Designing a nanobody against the UPF0102 protein SAMN05660895_0294

The target is UPF0102 protein SAMN05660895_0294 from Thermoflavifilum: MAVHHQTGKEGEMLARQYLEKLGFEILHQNWRDEHREIDIIARKDKLLVFVEVKTRRGYRGGWPEYAIHAKKEADLLTAAQHYLEENPFEGEVRFDVIAIVFDARQQPHVHHIPDALQ

The starting nanobody, numbered sequentially rather than by an antibody scheme, is: QVQLQESGGGLVQPGGSLRLSCAASGSISNIYIMGWYRQVPGKERELVATISTEGETYFADSARGRFTISRGNAKNTVYLQMNNLKPEDTAVYYCWSLHRSSRWRVTWGQGTQVTVSS

Nothing here has been measured, and all structures and effects on binding are a model's predictions.

The first design makes the changes Arg103His and Val106His in the binder's CDR3, and predicted affinity falls sharply. In the starting complex, Arg103 forms salt bridges with target Glu92 and Asp115. Val106 rests against target Leu84, Phe89 and Glu90, with a backbone hydrogen bond to Gly91. The variant cannot be placed reliably, but histidine, mostly neutral yet polar, plausibly replaces neither a positive charge nor a compact hydrophobic group.

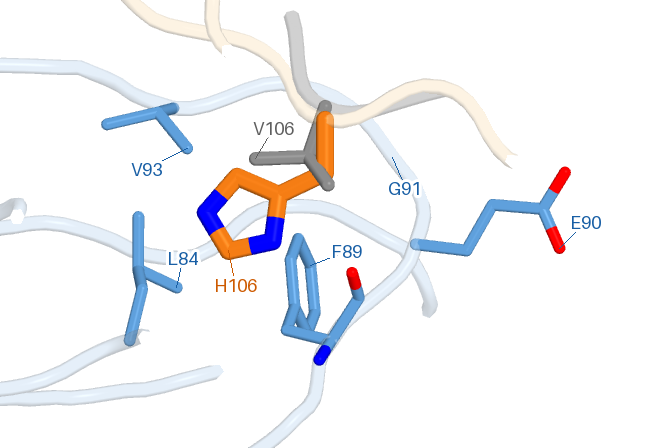
Val106His is overlaid on the earlier pose, with the old side chain gray, the new one orange, and target residues including Leu84 and Phe89 blue. The close-ups each come from a single predicted structure, whose polar contacts are dashed; the text goes by what most predictions agree on, which may be fewer bonds.

With Ser102Asp and Trp104Asp, the nanobody is much less likely to bind, by the model. Ser102 only grazes target Asp115, whereas Trp104 covers target Leu77, Val93 and Phe95 and pairs its backbone with Val93. No dependable pose emerges. The aspartates probably cost hydrophobic contact while bringing negative charge toward an acidic surface.

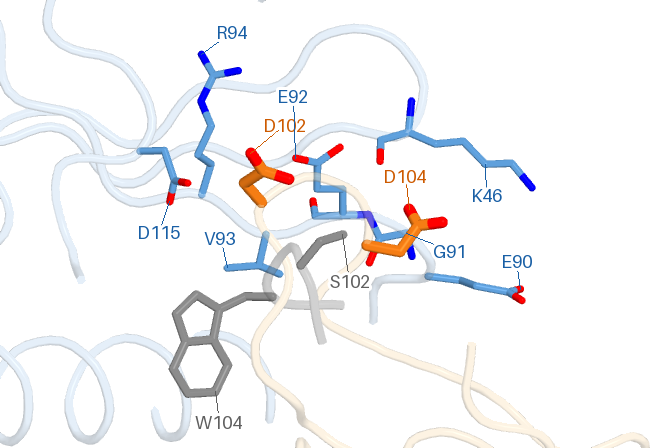
Trp104Asp and Ser102Asp are overlaid on the earlier pose near target Glu92, Val93 and Asp115.

Ile33Met with Trp104Phe is predicted to bind more weakly. Methionine keeps isoleucine's contact with target Gln81 and adds Glu85, while phenylalanine keeps tryptophan's partners and adds target Leu117. These contacts do not explain the decline.

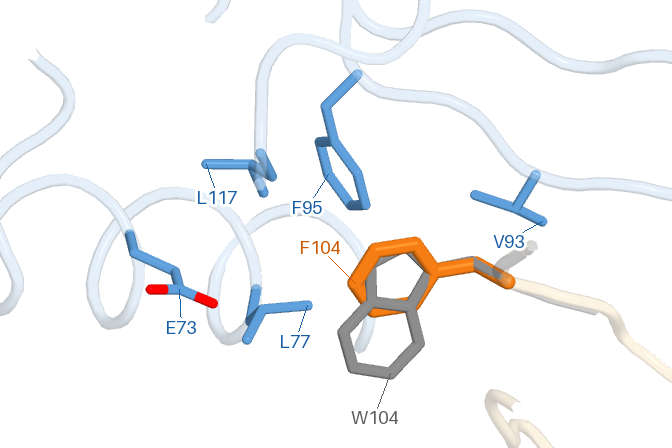
Trp104Phe is shown with target Leu77, Val93, Phe95 and Leu117.

Next come Tyr32Val and Val106Lys, and predicted binding is far weaker. Tyr32, in CDR1, originally lies against target Leu77. The new arrangement is uncertain, but valine may reach that helix less well, and lysine would bring a long, charged chain beside the target's nonpolar Leu84 and Phe89.

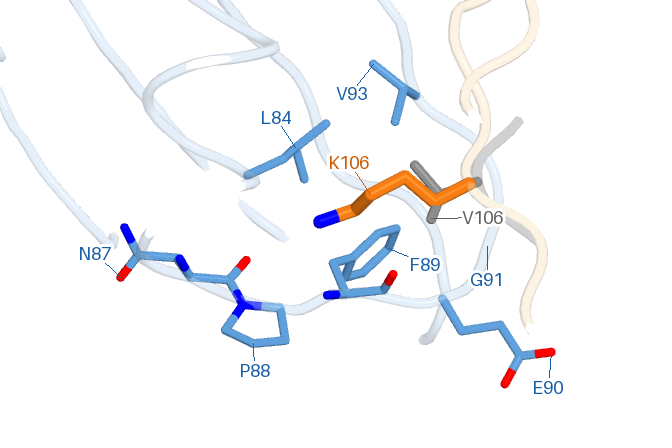
Val106Lys is overlaid on the earlier pose beside target Leu84, Phe89 and Glu90.

Combining Arg103Gly with Val106Thr greatly decreases predicted affinity, and the model finds no convincing complex. Glycine cannot form the arginine's salt bridges. Threonine has nearly valine's shape but puts a hydroxyl into a largely hydrophobic contact. Either change could be responsible.

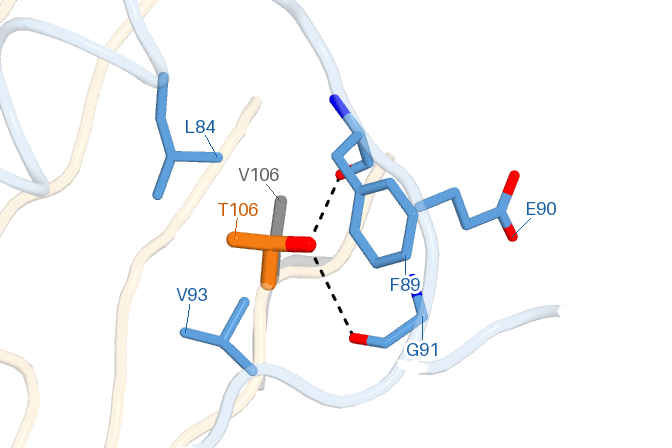
Val106Thr is shown with target Leu84, Phe89 and Gly91.

Tyr32Leu and Arg100Tyr leave predicted affinity about the same. Leucine still meets target Leu77, while Tyr100 gives up the arginine's hydrogen bond to the backbone of target Leu117. Binder Ile33 and Thr50 pick up contact with target Glu85 as binder Tyr37 stops packing against it. These shifts may offset one another, and the starting nanobody remains the parent sequence.

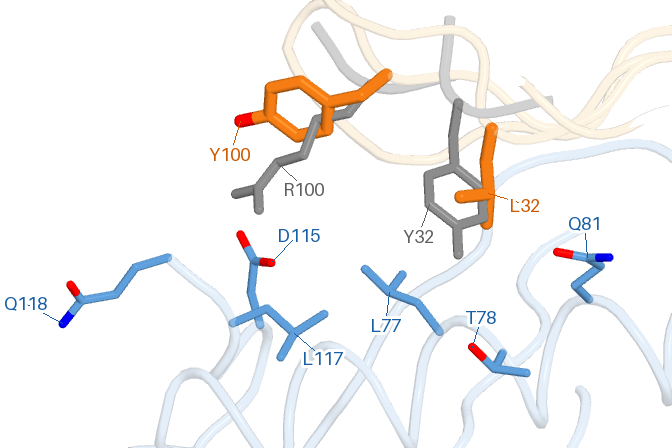
Tyr32Leu and Arg100Tyr appear with target Leu77, Asp115 and Leu117.

A design carrying Tyr32Ala and Val106Leu is predicted to bind much more weakly, and its pose is unresolved. Alanine removes the ring that meets target Leu77. Leucine keeps position 106 hydrophobic but is larger and branches differently, so shape may matter beside target Leu84 and Phe89.

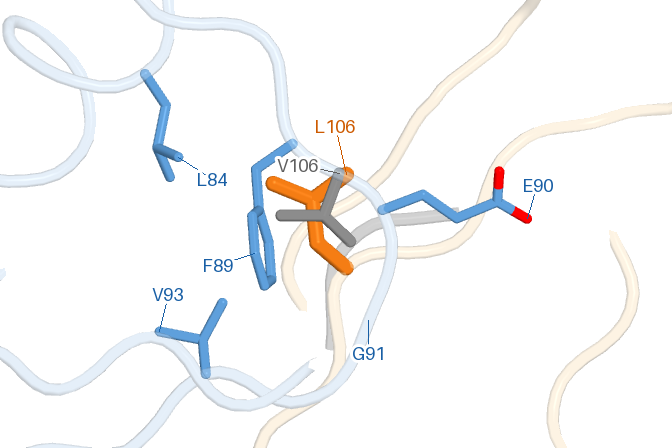
Val106Leu is shown among target Leu84, Phe89 and Val93.

With Asn30Ile and Ser52Thr, predicted affinity rises. Position 30 makes no lasting target contact before or after, while position 52, previously out of contact, now brushes target Gln81. Binder Leu98 also gains contact with target Val93. So little changes directly that the benefit may lie in how the loops settle. Both changes enter the parent sequence.

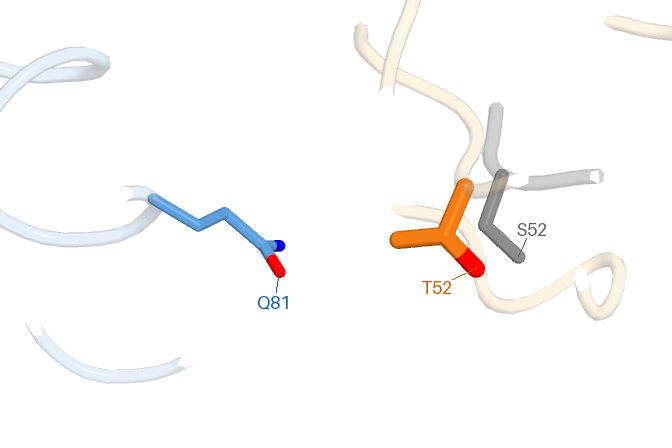
Ser52Thr is shown beside target Gln81.

Ile33Gly and Glu54Gly make predicted binding stronger, and both are kept. Gly33 loses most of isoleucine's contact with target Gln81, but binder Trp96 now reaches that residue, and binder Tyr32 reaches target Thr78. Position 54 has no persistent contact in either form. Removing bulk may let neighbouring side chains approach the helix, and removing a negative charge may suit this acidic site.

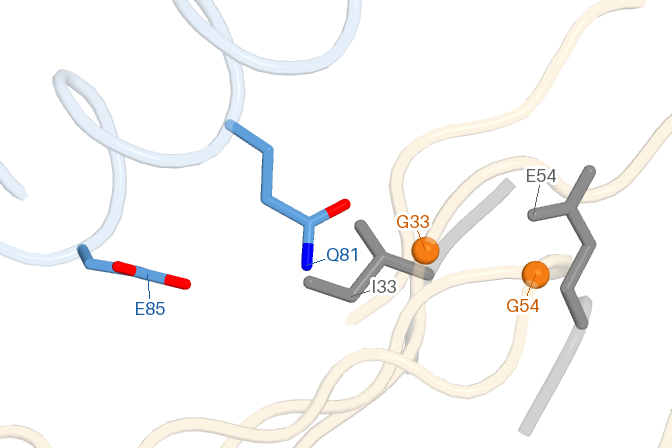
Ile33Gly and Glu54Gly appear with target Gln81 and Glu85.

After Thr52Tyr and Tyr58Val in CDR2, predicted affinity falls. Tyr52 lies more fully against target Gln81 and hydrogen bonds to Glu85, but Val58 hardly reaches Glu85, which Tyr58 leans on in the parent sequence. Binder Tyr37 gains contact with Glu85, while binder Arg100 loses target Gln118. The losses may outweigh the new hydrogen bond.

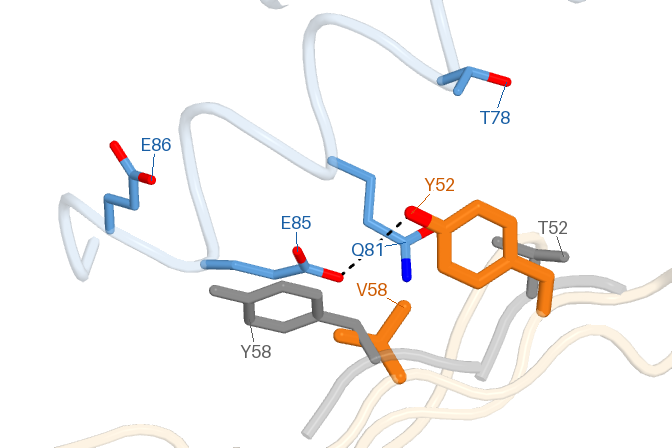
Thr52Tyr and Tyr58Val appear with target Gln81 and Glu85.

Pairing Trp104Phe with Val106Gln makes binding far less likely, by the model, and leaves no trustworthy pose. Both original residues hold the backbone of the target strand, at Val93 and Gly91. Phenylalanine preserved that pairing in an earlier design, so suspicion falls more on the longer, polar glutamine.

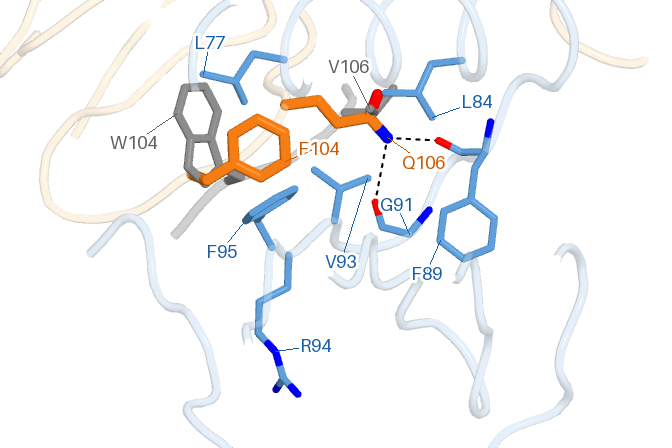
Trp104Phe and Val106Gln are shown with target Leu84, Phe89, Val93 and Phe95.

Tyr32Ser and Leu98Lys bring a steep fall in predicted affinity. In the parent sequence, Tyr32 spans target Leu77, Thr78 and Gln81 and hydrogen bonds to Thr78, while Leu98 meets target Leu84. The variant's contacts are uncertain, but serine is probably too short to cover that surface, and lysine would put charge against a hydrophobic residue.

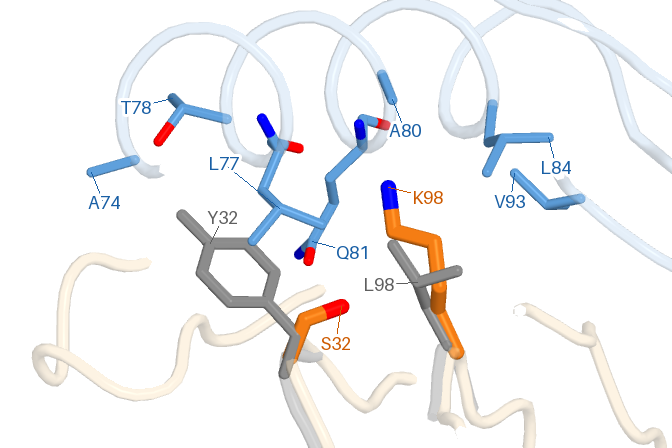
Tyr32Ser and Leu98Lys are overlaid on the earlier pose near target Leu77, Thr78, Gln81 and Leu84.

For Arg100Ile with Val106Met, predicted binding is much weaker, with no clear placement on the target. Isoleucine cannot keep the salt bridge that Arg100 now makes with target Asp115. Methionine, though nonpolar, may be too long for valine's place beside target Leu84 and Phe89.

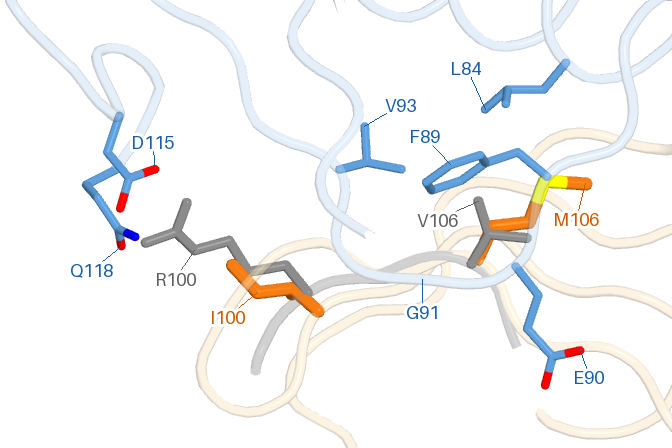
Val106Met and Arg100Ile appear with target Leu84, Phe89, Asp115 and Gln118.

The changes Thr50Ile and Val106Asn sharply decrease predicted affinity. Thr50 hydrogen bonds to target Glu85, which an isoleucine side chain cannot do, and asparagine would set a polar amide against target Leu84 and Phe89. Without a reliable pose, both explanations remain tentative.

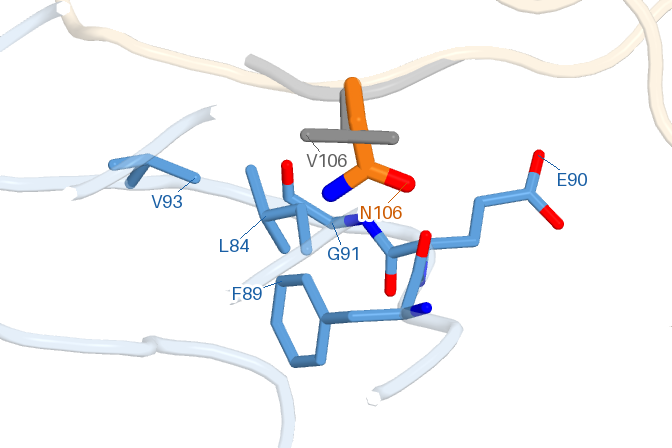
Val106Asn is overlaid on the earlier pose beside target Leu84, Phe89 and Gly91.

With Tyr58Arg and Trp96Gln, the nanobody is predicted to bind more tightly. Where Tyr58 simply rested against target Glu85, Arg58 forms a salt bridge with it and also contacts target His82. Gln96 gives up most of tryptophan's packing on target Gln81 and Leu84. Binder Tyr37 trades its hydrogen bond to the Leu84 backbone for contact with Glu85, and binder Val106 loses target Glu90. The new charge pair is a plausible source of the gain, though it is not tested alone. Both changes join the parent sequence.

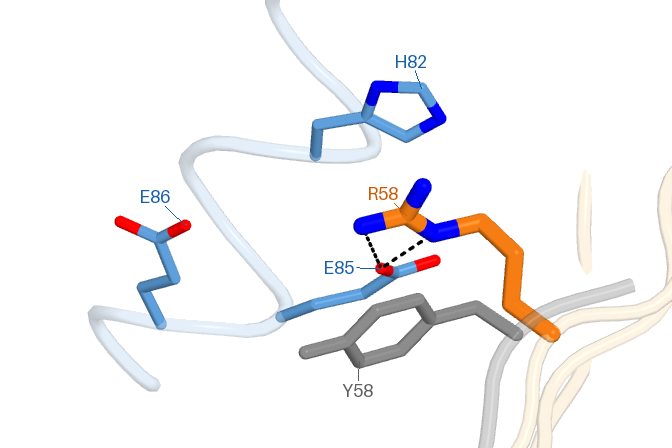
Tyr58Arg is shown with target His82, Glu85 and Glu86.

Tyr32Asn and Gln96Leu weaken predicted binding. Asn32 touches target Leu77 and hydrogen bonds to its backbone, but lacks tyrosine's contact with Gln81 and bond to Thr78. Position 96 exchanges a faint contact with target Leu84 for one with Phe89. Reduced coverage of the helix may explain the result, despite a new hydrogen bond from binder Arg58 to target His82.

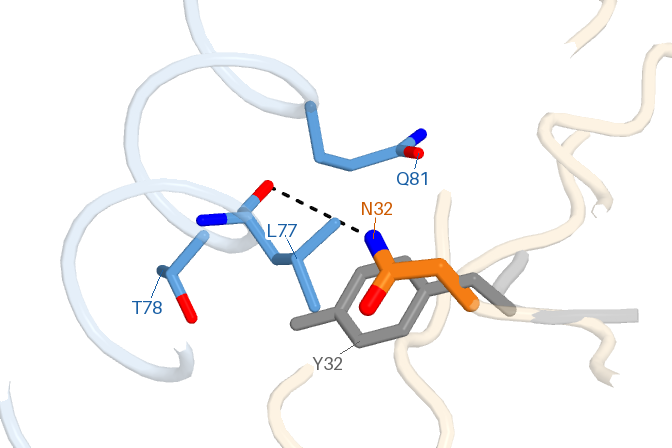
Tyr32Asn appears with target Leu77, Thr78 and Gln81.

When Trp104Phe is combined with Val106Ala, predicted affinity falls steeply and no secure pose is found. Both side chains shrink, probably leaving the hydrophobic surface around target Leu84, Phe89 and Val93 poorly covered.

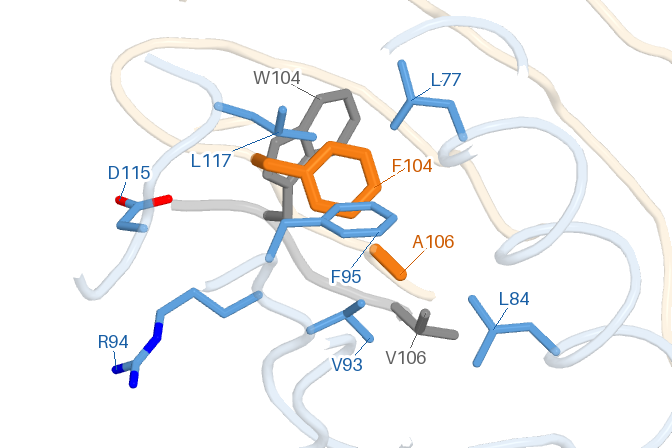
Trp104Phe and Val106Ala are shown with target Leu77, Leu84, Val93 and Phe95.

The best design overall carries Asn30Ile, Ile33Gly, Ser52Thr, Glu54Gly, Tyr58Arg and Trp96Gln. Its interface is modelled with confidence, and it is predicted to bind far more tightly than the start: QVQLQESGGGLVQPGGSLRLSCAASGSISIIYGMGWYRQVPGKERELVATITTGGETRFADSARGRFTISRGNAKNTVYLQMNNLKPEDTAVYYCQSLHRSSRWRVTWGQGTQVTVSS

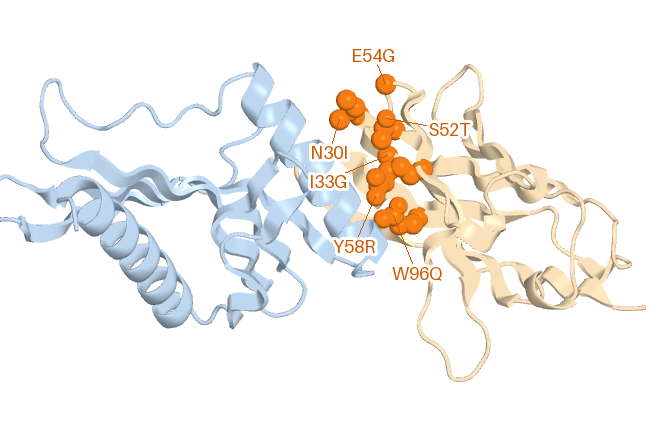
The final complex shows the target in pale blue and the binder in pale orange, with changed side chains as orange spheres.

The predictions favor a binder whose CDR3 pairs its backbone with target Gly91 and Val93, presenting a large aromatic Trp104 and a compact, branched, nonpolar Val106. Framework Trp108 extends this contact over target Pro88, Phe89 and Glu90. Replacing Trp104 or Val106 is best avoided: every design that alters Val106 has far weaker predicted binding, although each also carries a second change.

Along the target helix, the predictions favor a sizeable side chain at binder position 32, tyrosine or possibly leucine, and a hydrophobic Leu98 against target Leu84. Bulk at binder positions 33 and 96 appears dispensable. Around this core, they favor polar and positive partners for the target's acids: binder Thr50 and Arg58 for Glu85, Arg103 for Glu92, and Arg100 for Asp115. Charge seems best placed in these pairs and kept off the hydrophobic centre.